The target is transcription elongation factor 1 homolog, from Ecdysozoa.

Target sequence: MGRRKSKRKGAPRKKNIQPLPILFDCPFCNHKQSCEAKLDKAKKIGRITCTVCQEFFQTHINYLTEAIDVFNDWIDACEEEN

Starting nanobody, numbered sequentially along the chain: QVQLVESGGGPVEAGGSLRLSCAASGRTSDIIAFAWFRQAPGKEREFLSVLWWNFGDTSIADSVKGRFTMSRDPAKITVYLQMNGLKPEDTAVYYCAAIQGPLGISPVRPGAYDDWGQGTQVTVSS

Backbone model:
Amino acid sequence: MGRRKSKRKGAPRKKNIQPLPILFDCPFCNHKQSCEAKLDKAKKIGRITCTVCQEFFQTHINYLTEAIDVFNDWIDACEEEN
Amino acid sequence: QVQLVESGGGPVEAGGSLRLSCAASGRTSDIIAFAWFRQAPGKEREFLSVLWWNFGDTSIADSVKGRFTMSRDPAKITVYLQMNGLKPEDTAVYYCAAIQGPLGISPVRPGAYDDWGQGTQVTVSS
Repeated sequence: MGRRKSKRKGAPRKKNIQPLPILFDCPFCNHKQSCEAKLDKAKKIGRITCTVCQEFFQTHINYLTEAIDVFNDWIDACEEEN
Repeated sequence: QVQLVESGGGPVEAGGSLRLSCAASGRTSDIIAFAWFRQAPGKEREFLSVLWWNFGDTSIADSVKGRFTMSRDPAKITVYLQMNGLKPEDTAVYYCAAIQGPLGISPVRPGAYDDWGQGTQVTVSS
């Protein structure tokens, strides 16, 4: 049941409730809160991507890894490129 | 050490569809992303789509959104570009490209890509 029927809003699709994303400032374009990490604990792979400039980084993770750890690894890798 | 081979190009009438394939072989274990680009005569290479290999998700350029879809077959280490509603302006050589990890720069830039295929010609007639 849509609250805004005059705006033709459909009902939300069935989906899992997601927590608010933890966002980071991009080390390349410096846009605030533009980068989000995706962690696949089963495959032990993490990826962080800026939604503005689309720079990204992939790293190995484990079951204890958090989004901030992926971001910090990205920052370290960027600094090594300099 | 990585070879990318495109196939599936050819002539097609406007409004038609084609599915391009790109098979990777060699040392493929470090590939983190595949992309499709195209290049029309006298123009620079144009980004079309990227697929992040380990996650399987994709992003597609606005100019072809709704008409082109990228997908993969992990068992064959192959990516696809499904092209629908083809127009004469889609005529180009289509290239597959791959990024070796762990760092990737913007996937829309051709310079982000470590490996390139030879290309497959798509010709859309009116």

Every structure and binding outcome described here was computed rather than measured.

The first design made the edit D57W in the binder's CDR2 loop, and the predicted result was a loss of binding. Neither it nor the starting nanobody could be placed reliably on the target, so no contact explained the cost of trading a small acid for a bulky aromatic. The start remained the current lead.

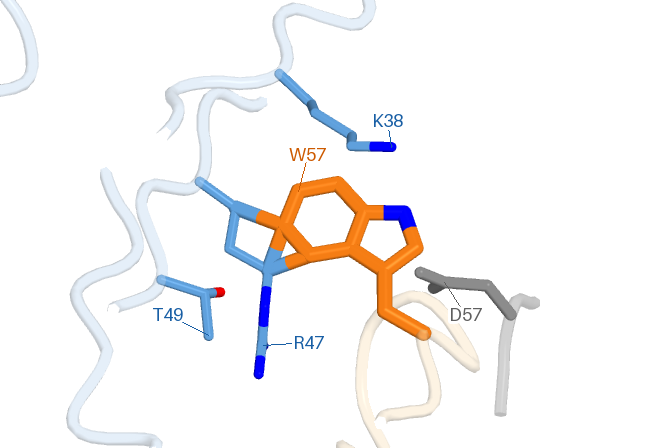
D57W is shown with target Lys38, Arg47 and Thr49, with the old side chain gray, the new one orange and target residues blue. The close-ups each come from a single predicted structure, whose polar contacts are dashed; some don't hold up in repeat predictions, and the text doesn't count them.

With D57E, the complex was predicted to form less readily than with the current lead. Again there was no dependable structure to inspect. Glutamate keeps the charge and adds a methylene, which suggested that negative charge alone was not enough here.

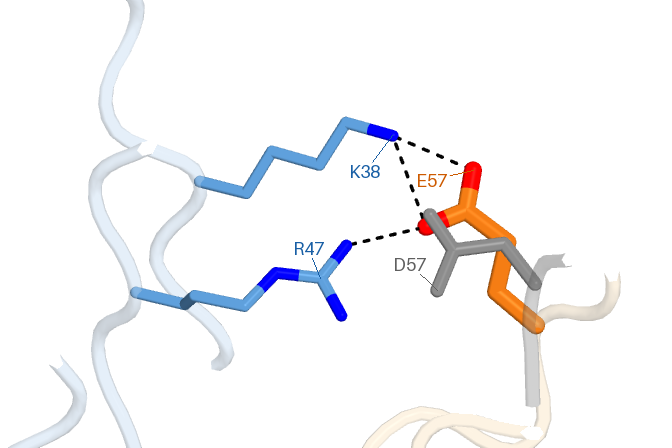
D57E is shown with target Lys38 and Arg47.

The S59W design, also edited in CDR2, was predicted to bind more tightly and became the current lead. The model now settled on a defined arrangement, with binder Trp59 resting against target Gln54. The broad indole ring probably supplied a packing surface that serine was too small to offer.

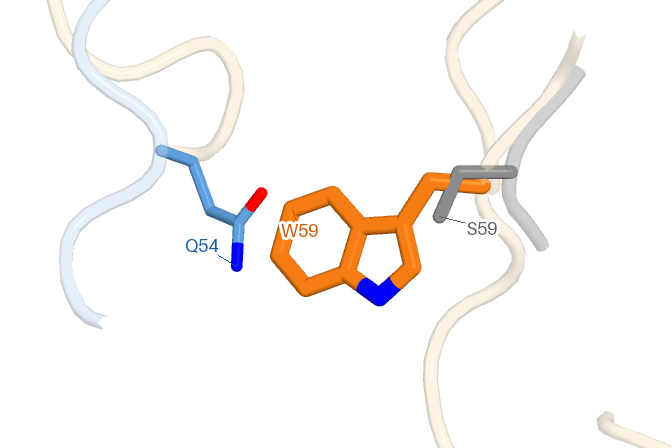
S59W is shown with target Gln54.

The binder was next changed by N54D, with no net effect on predicted binding. Like asparagine, the similarly shaped Asp54 lay against target Ile45 and hydrogen-bonded to target Gln58. It gave up packing with Gln58 but added a backbone hydrogen bond to target Lys43, apparently an even trade. The edit was set aside.

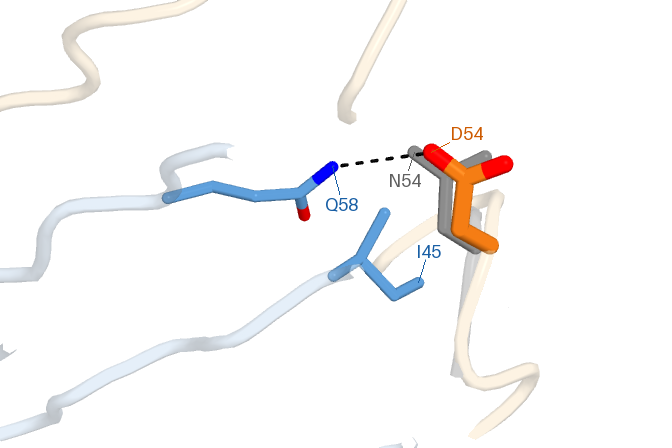
N54D is shown with target Ile45 and Gln58.

For F55L, the prediction was a loss. In the current lead, binder Phe55 spread across target Lys38, Ile45, Gly46 and Arg47, whereas with leucine the binder's placement became uncertain. A flat ring may cover this stretch of strands better than a smaller, branched side chain.

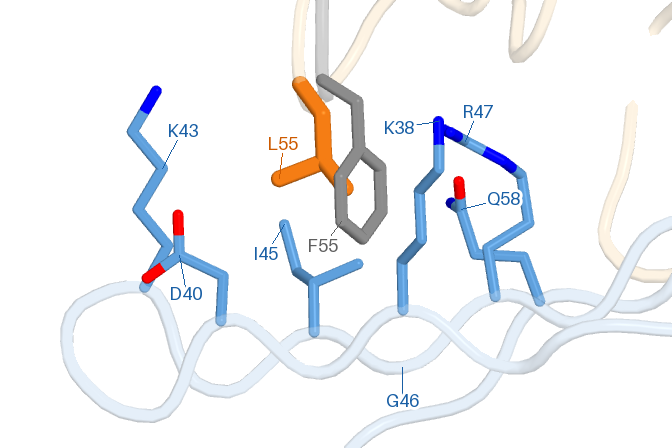
F55L is shown with target residues including Lys38, Ile45, Gly46 and Arg47.

Upon W52A+P102H+S106R, the complex was expected to form less readily. Binder Trp52 had leaned on target Arg47 and Phe56. In the binder's CDR3 loop, Pro102 had touched target Phe57 and paired backbones with Gln58, while Ser106 had hydrogen-bonded to target Cys53 and Glu55. No reliable arrangement survived, and the loss could not be assigned to any one edit.

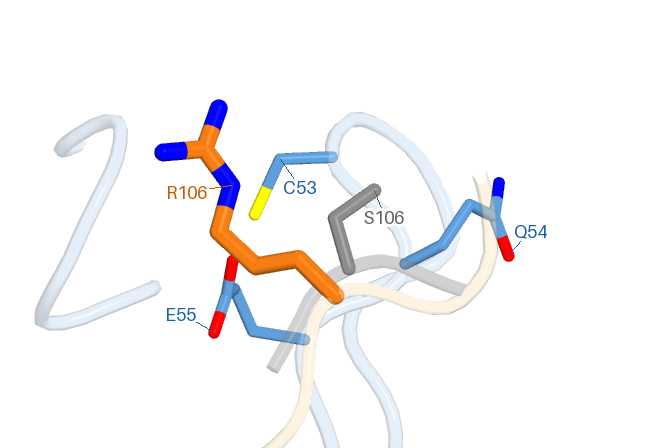
S106R is overlaid on the earlier design's pose, with target Cys53, Gln54 and Glu55.

The P107A design was predicted to bind on par with the current lead, which stayed in place. Binder Pro107 had packed against target Gln54, while alanine formed a backbone-to-backbone hydrogen bond with it, plausibly using the amide hydrogen that proline lacks. Other contacts shifted both ways: binder Val108 reached target Gln54, but binder Leu103 left target Glu81.

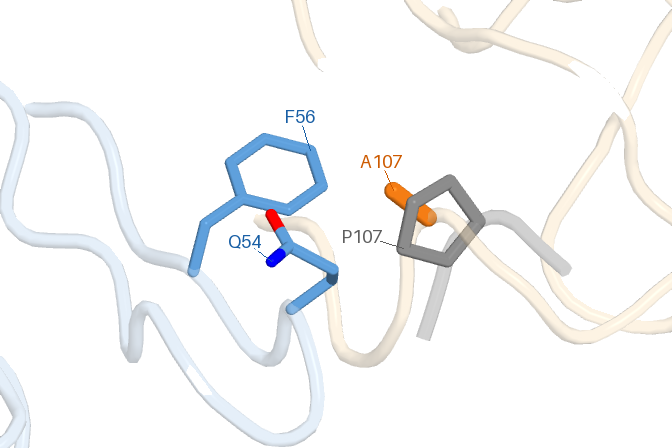
P107A is shown with target Gln54 and Phe56.

Changing the binder by I105D had no net effect on computed binding, and the edit was not kept. Binder Ile105 had rested on target Glu55, and aspartate put a negative charge beside that acid. Such a pairing is usually unfavorable, so the contacts did not explain the tolerance.

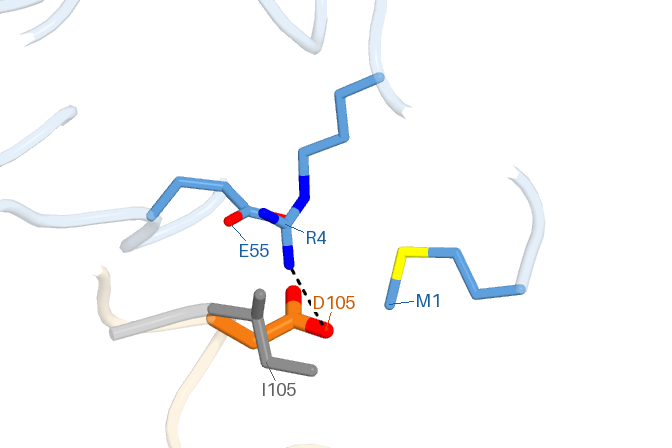
I105D is shown with target Met1, Arg4 and Glu55.

The prediction for G104S was no change. Binder Gly104 had shared a backbone hydrogen bond with target Phe56. Serine bonded to target Trp74 instead, and binder Ile105 took over the link to Phe56, while binder Pro102 lost its bond to target Gln58. The loop seemed to exchange contacts without profit, and glycine stayed.

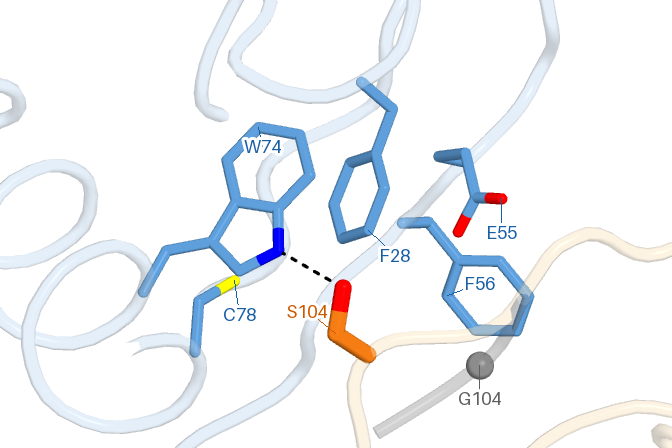
G104S is shown with target residues including Glu55, Phe56 and Trp74.

With P102L, the modelled complex formed about as readily as before. Leucine preserved the backbone bond to target Gln58 and packed against His60 in place of Phe57. Elsewhere, binder Trp52 gained target Thr49, but binder Leu103 lost target Ala77 and binder Gly104 lost its bond to target Phe56. The current lead still carried only S59W.

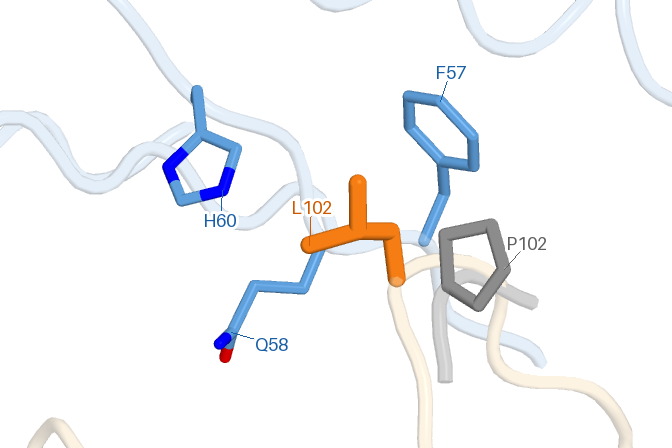
P102L is shown with target Phe57, Gln58 and His60.

The I32A+A33L+I99K design was predicted to bind more loosely than the current lead. All three binder positions had met target Phe56: Ile32 and Ile99 packed against it, and Ala33 just grazed it. Afterward the binder had no trustworthy placement. Shrinking one side chain, enlarging another and charging the third may have spoiled a nonpolar seat for the ring, though their effects were not separated.

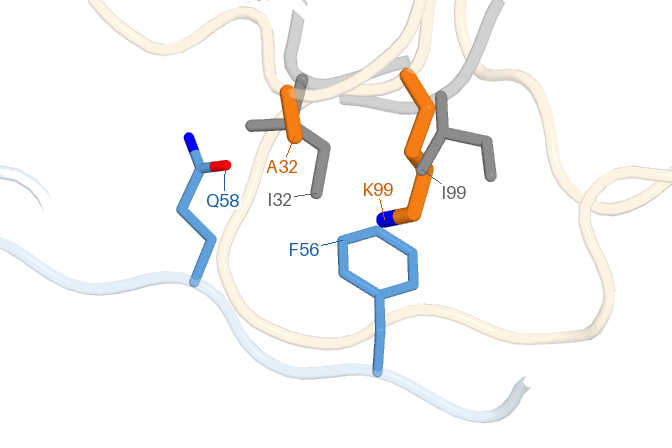
I32A and I99K are shown with target Phe56 and Gln58.

The binder was then changed by N54D+I105D+P107A, and predicted binding improved, making this the current lead. Binder Asp54 again added a backbone bond to target Lys43, and Asp105 sat near the like charge of target Glu55. Binder Ala107 paired backbones with target Gln54 and now also packed on Phe56, while binder Val108 reached Gln54. Each edit had been neutral alone, so small benefits may have accumulated or depended on one another.

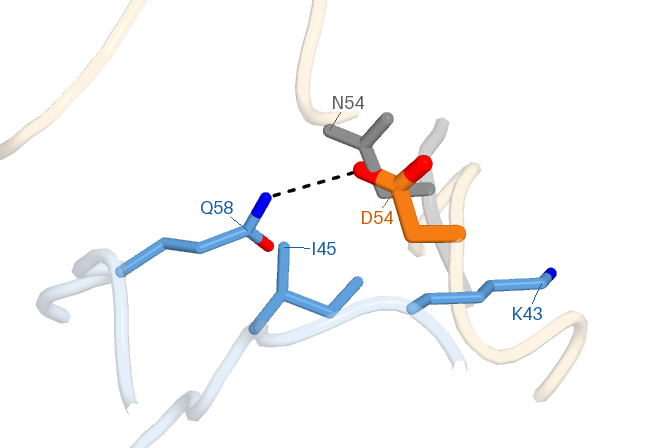
N54D is shown with target Lys43, Ile45 and Gln58.

For the reversion W59S, the prediction was a large loss. Binder Trp59 had lain against target Gln54, whereas serine held no lasting contact with the target. This single edit supported the inference that the large ring mattered even after the later changes, and tryptophan was retained.

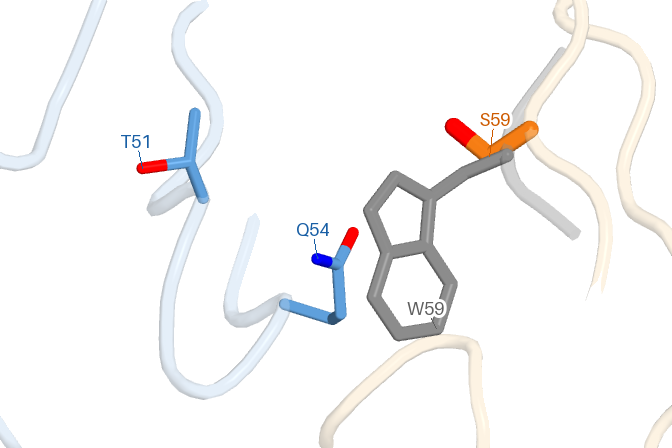
W59S is shown with target Thr51 and Gln54.

Upon W52F+D57Q+S106I, the complex was predicted to form far less readily, and its geometry became uncertain. Binder Asp57 had made salt bridges with target Lys38 and Arg47, which neutral glutamine cannot do. Phenylalanine offered target Arg47 and Phe56 a smaller ring than Trp52 had, and isoleucine lacked the hydroxyl with which Ser106 had bonded to the backbone of target Cys53. Any of these could have contributed.

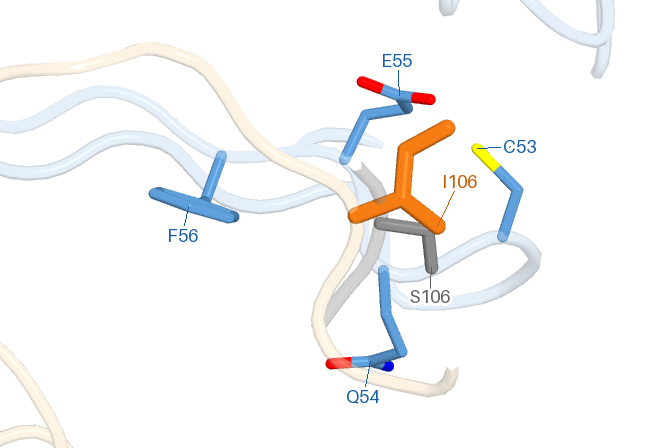
S106I is overlaid on the earlier design's pose, with target Cys53, Gln54, Glu55 and Phe56.

The G101K design was predicted to bind far more tightly and became the current lead. Binder Gly101, in CDR3, had made no persistent target contact, and lysine only brushed target Phe56, while binder Leu103 gained packing against Cys78 in a target helix. These modest changes did not account for so large a gain. One possibility is that replacing a flexible glycine steadied the loop.

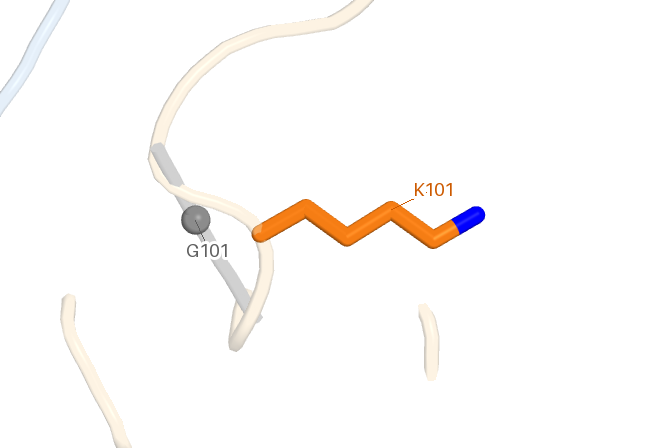
G101K is shown with no target residue near enough to be drawn.

The binder was changed by W52H+D57E+A107P, and predicted binding was severely impaired. Binder His52 still met target Arg47 and Phe56, and Glu57 kept the salt bridges to target Lys38 and Arg47. Proline, however, replaced the backbone bond to target Gln54 with packing, while binder Val108 and Leu103 lost target Gln54 and Ala77, respectively. Other contacts appeared, including binder Phe55 with target Asp40, so the structure explained the drop only partly and singled out no edit.

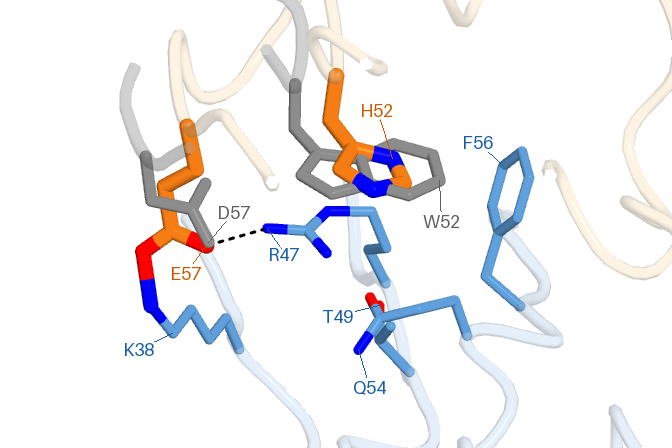
W52H and D57E are shown with target residues including Lys38, Arg47 and Phe56.

The best design overall carried N54D+S59W+G101K+I105D+P107A. It had a confidently modelled interface and was predicted to bind far better than the start.

Final sequence: QVQLVESGGGPVEAGGSLRLSCAASGRTSDIIAFAWFRQAPGKEREFLSVLWWDFGDTWIADSVKGRFTMSRDPAKITVYLQMNGLKPEDTAVYYCAAIQKPLGDSAVRPGAYDDWGQGTQVTVSS

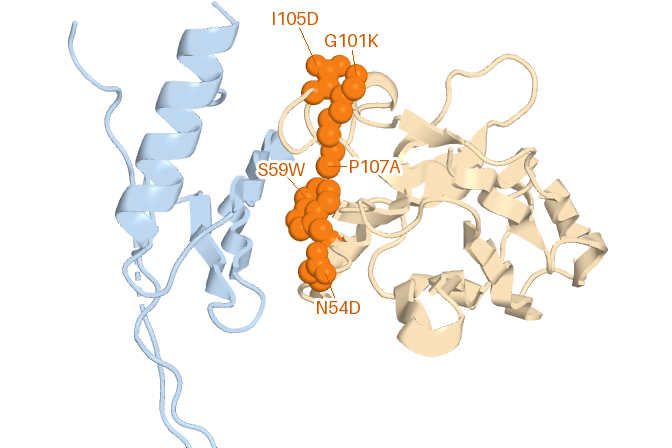
The whole final complex is shown with the target pale blue, the binder pale orange and side chains that differ from the start as orange spheres.

The predictions favored a binder that covered the target's strands with aromatic CDR2 side chains: Trp59 on target Gln54, Phe55 across target Lys38 and Ile45 through Arg47, and Trp52 on target Arg47 and Phe56. Beside them, the short acid Asp57 paired with target Lys38 and Arg47. In CDR3 they favored lysine over glycine at 101, backbone hydrogen bonds from positions 102 and 107 to target Gln58 and Gln54, and nonpolar Leu103 against the target helix. Binder Ser106 bonded to target Cys53, Arg109 formed a salt bridge with target Glu55, and Ile32 and Ile99 packed on target Gln58 and Phe56. Binder Asp54, Asp105 and Ala107 helped as a group, while positions 102 and 104 tolerated the edits tried.

The predictions argued against serine at binder position 59, leucine at 55, and tryptophan or glutamate at 57. Designs that altered binder Trp52, Ser106 or the cluster of Ile32, Ala33 and Ile99 also fared worse, although those positions were only ever edited in combination.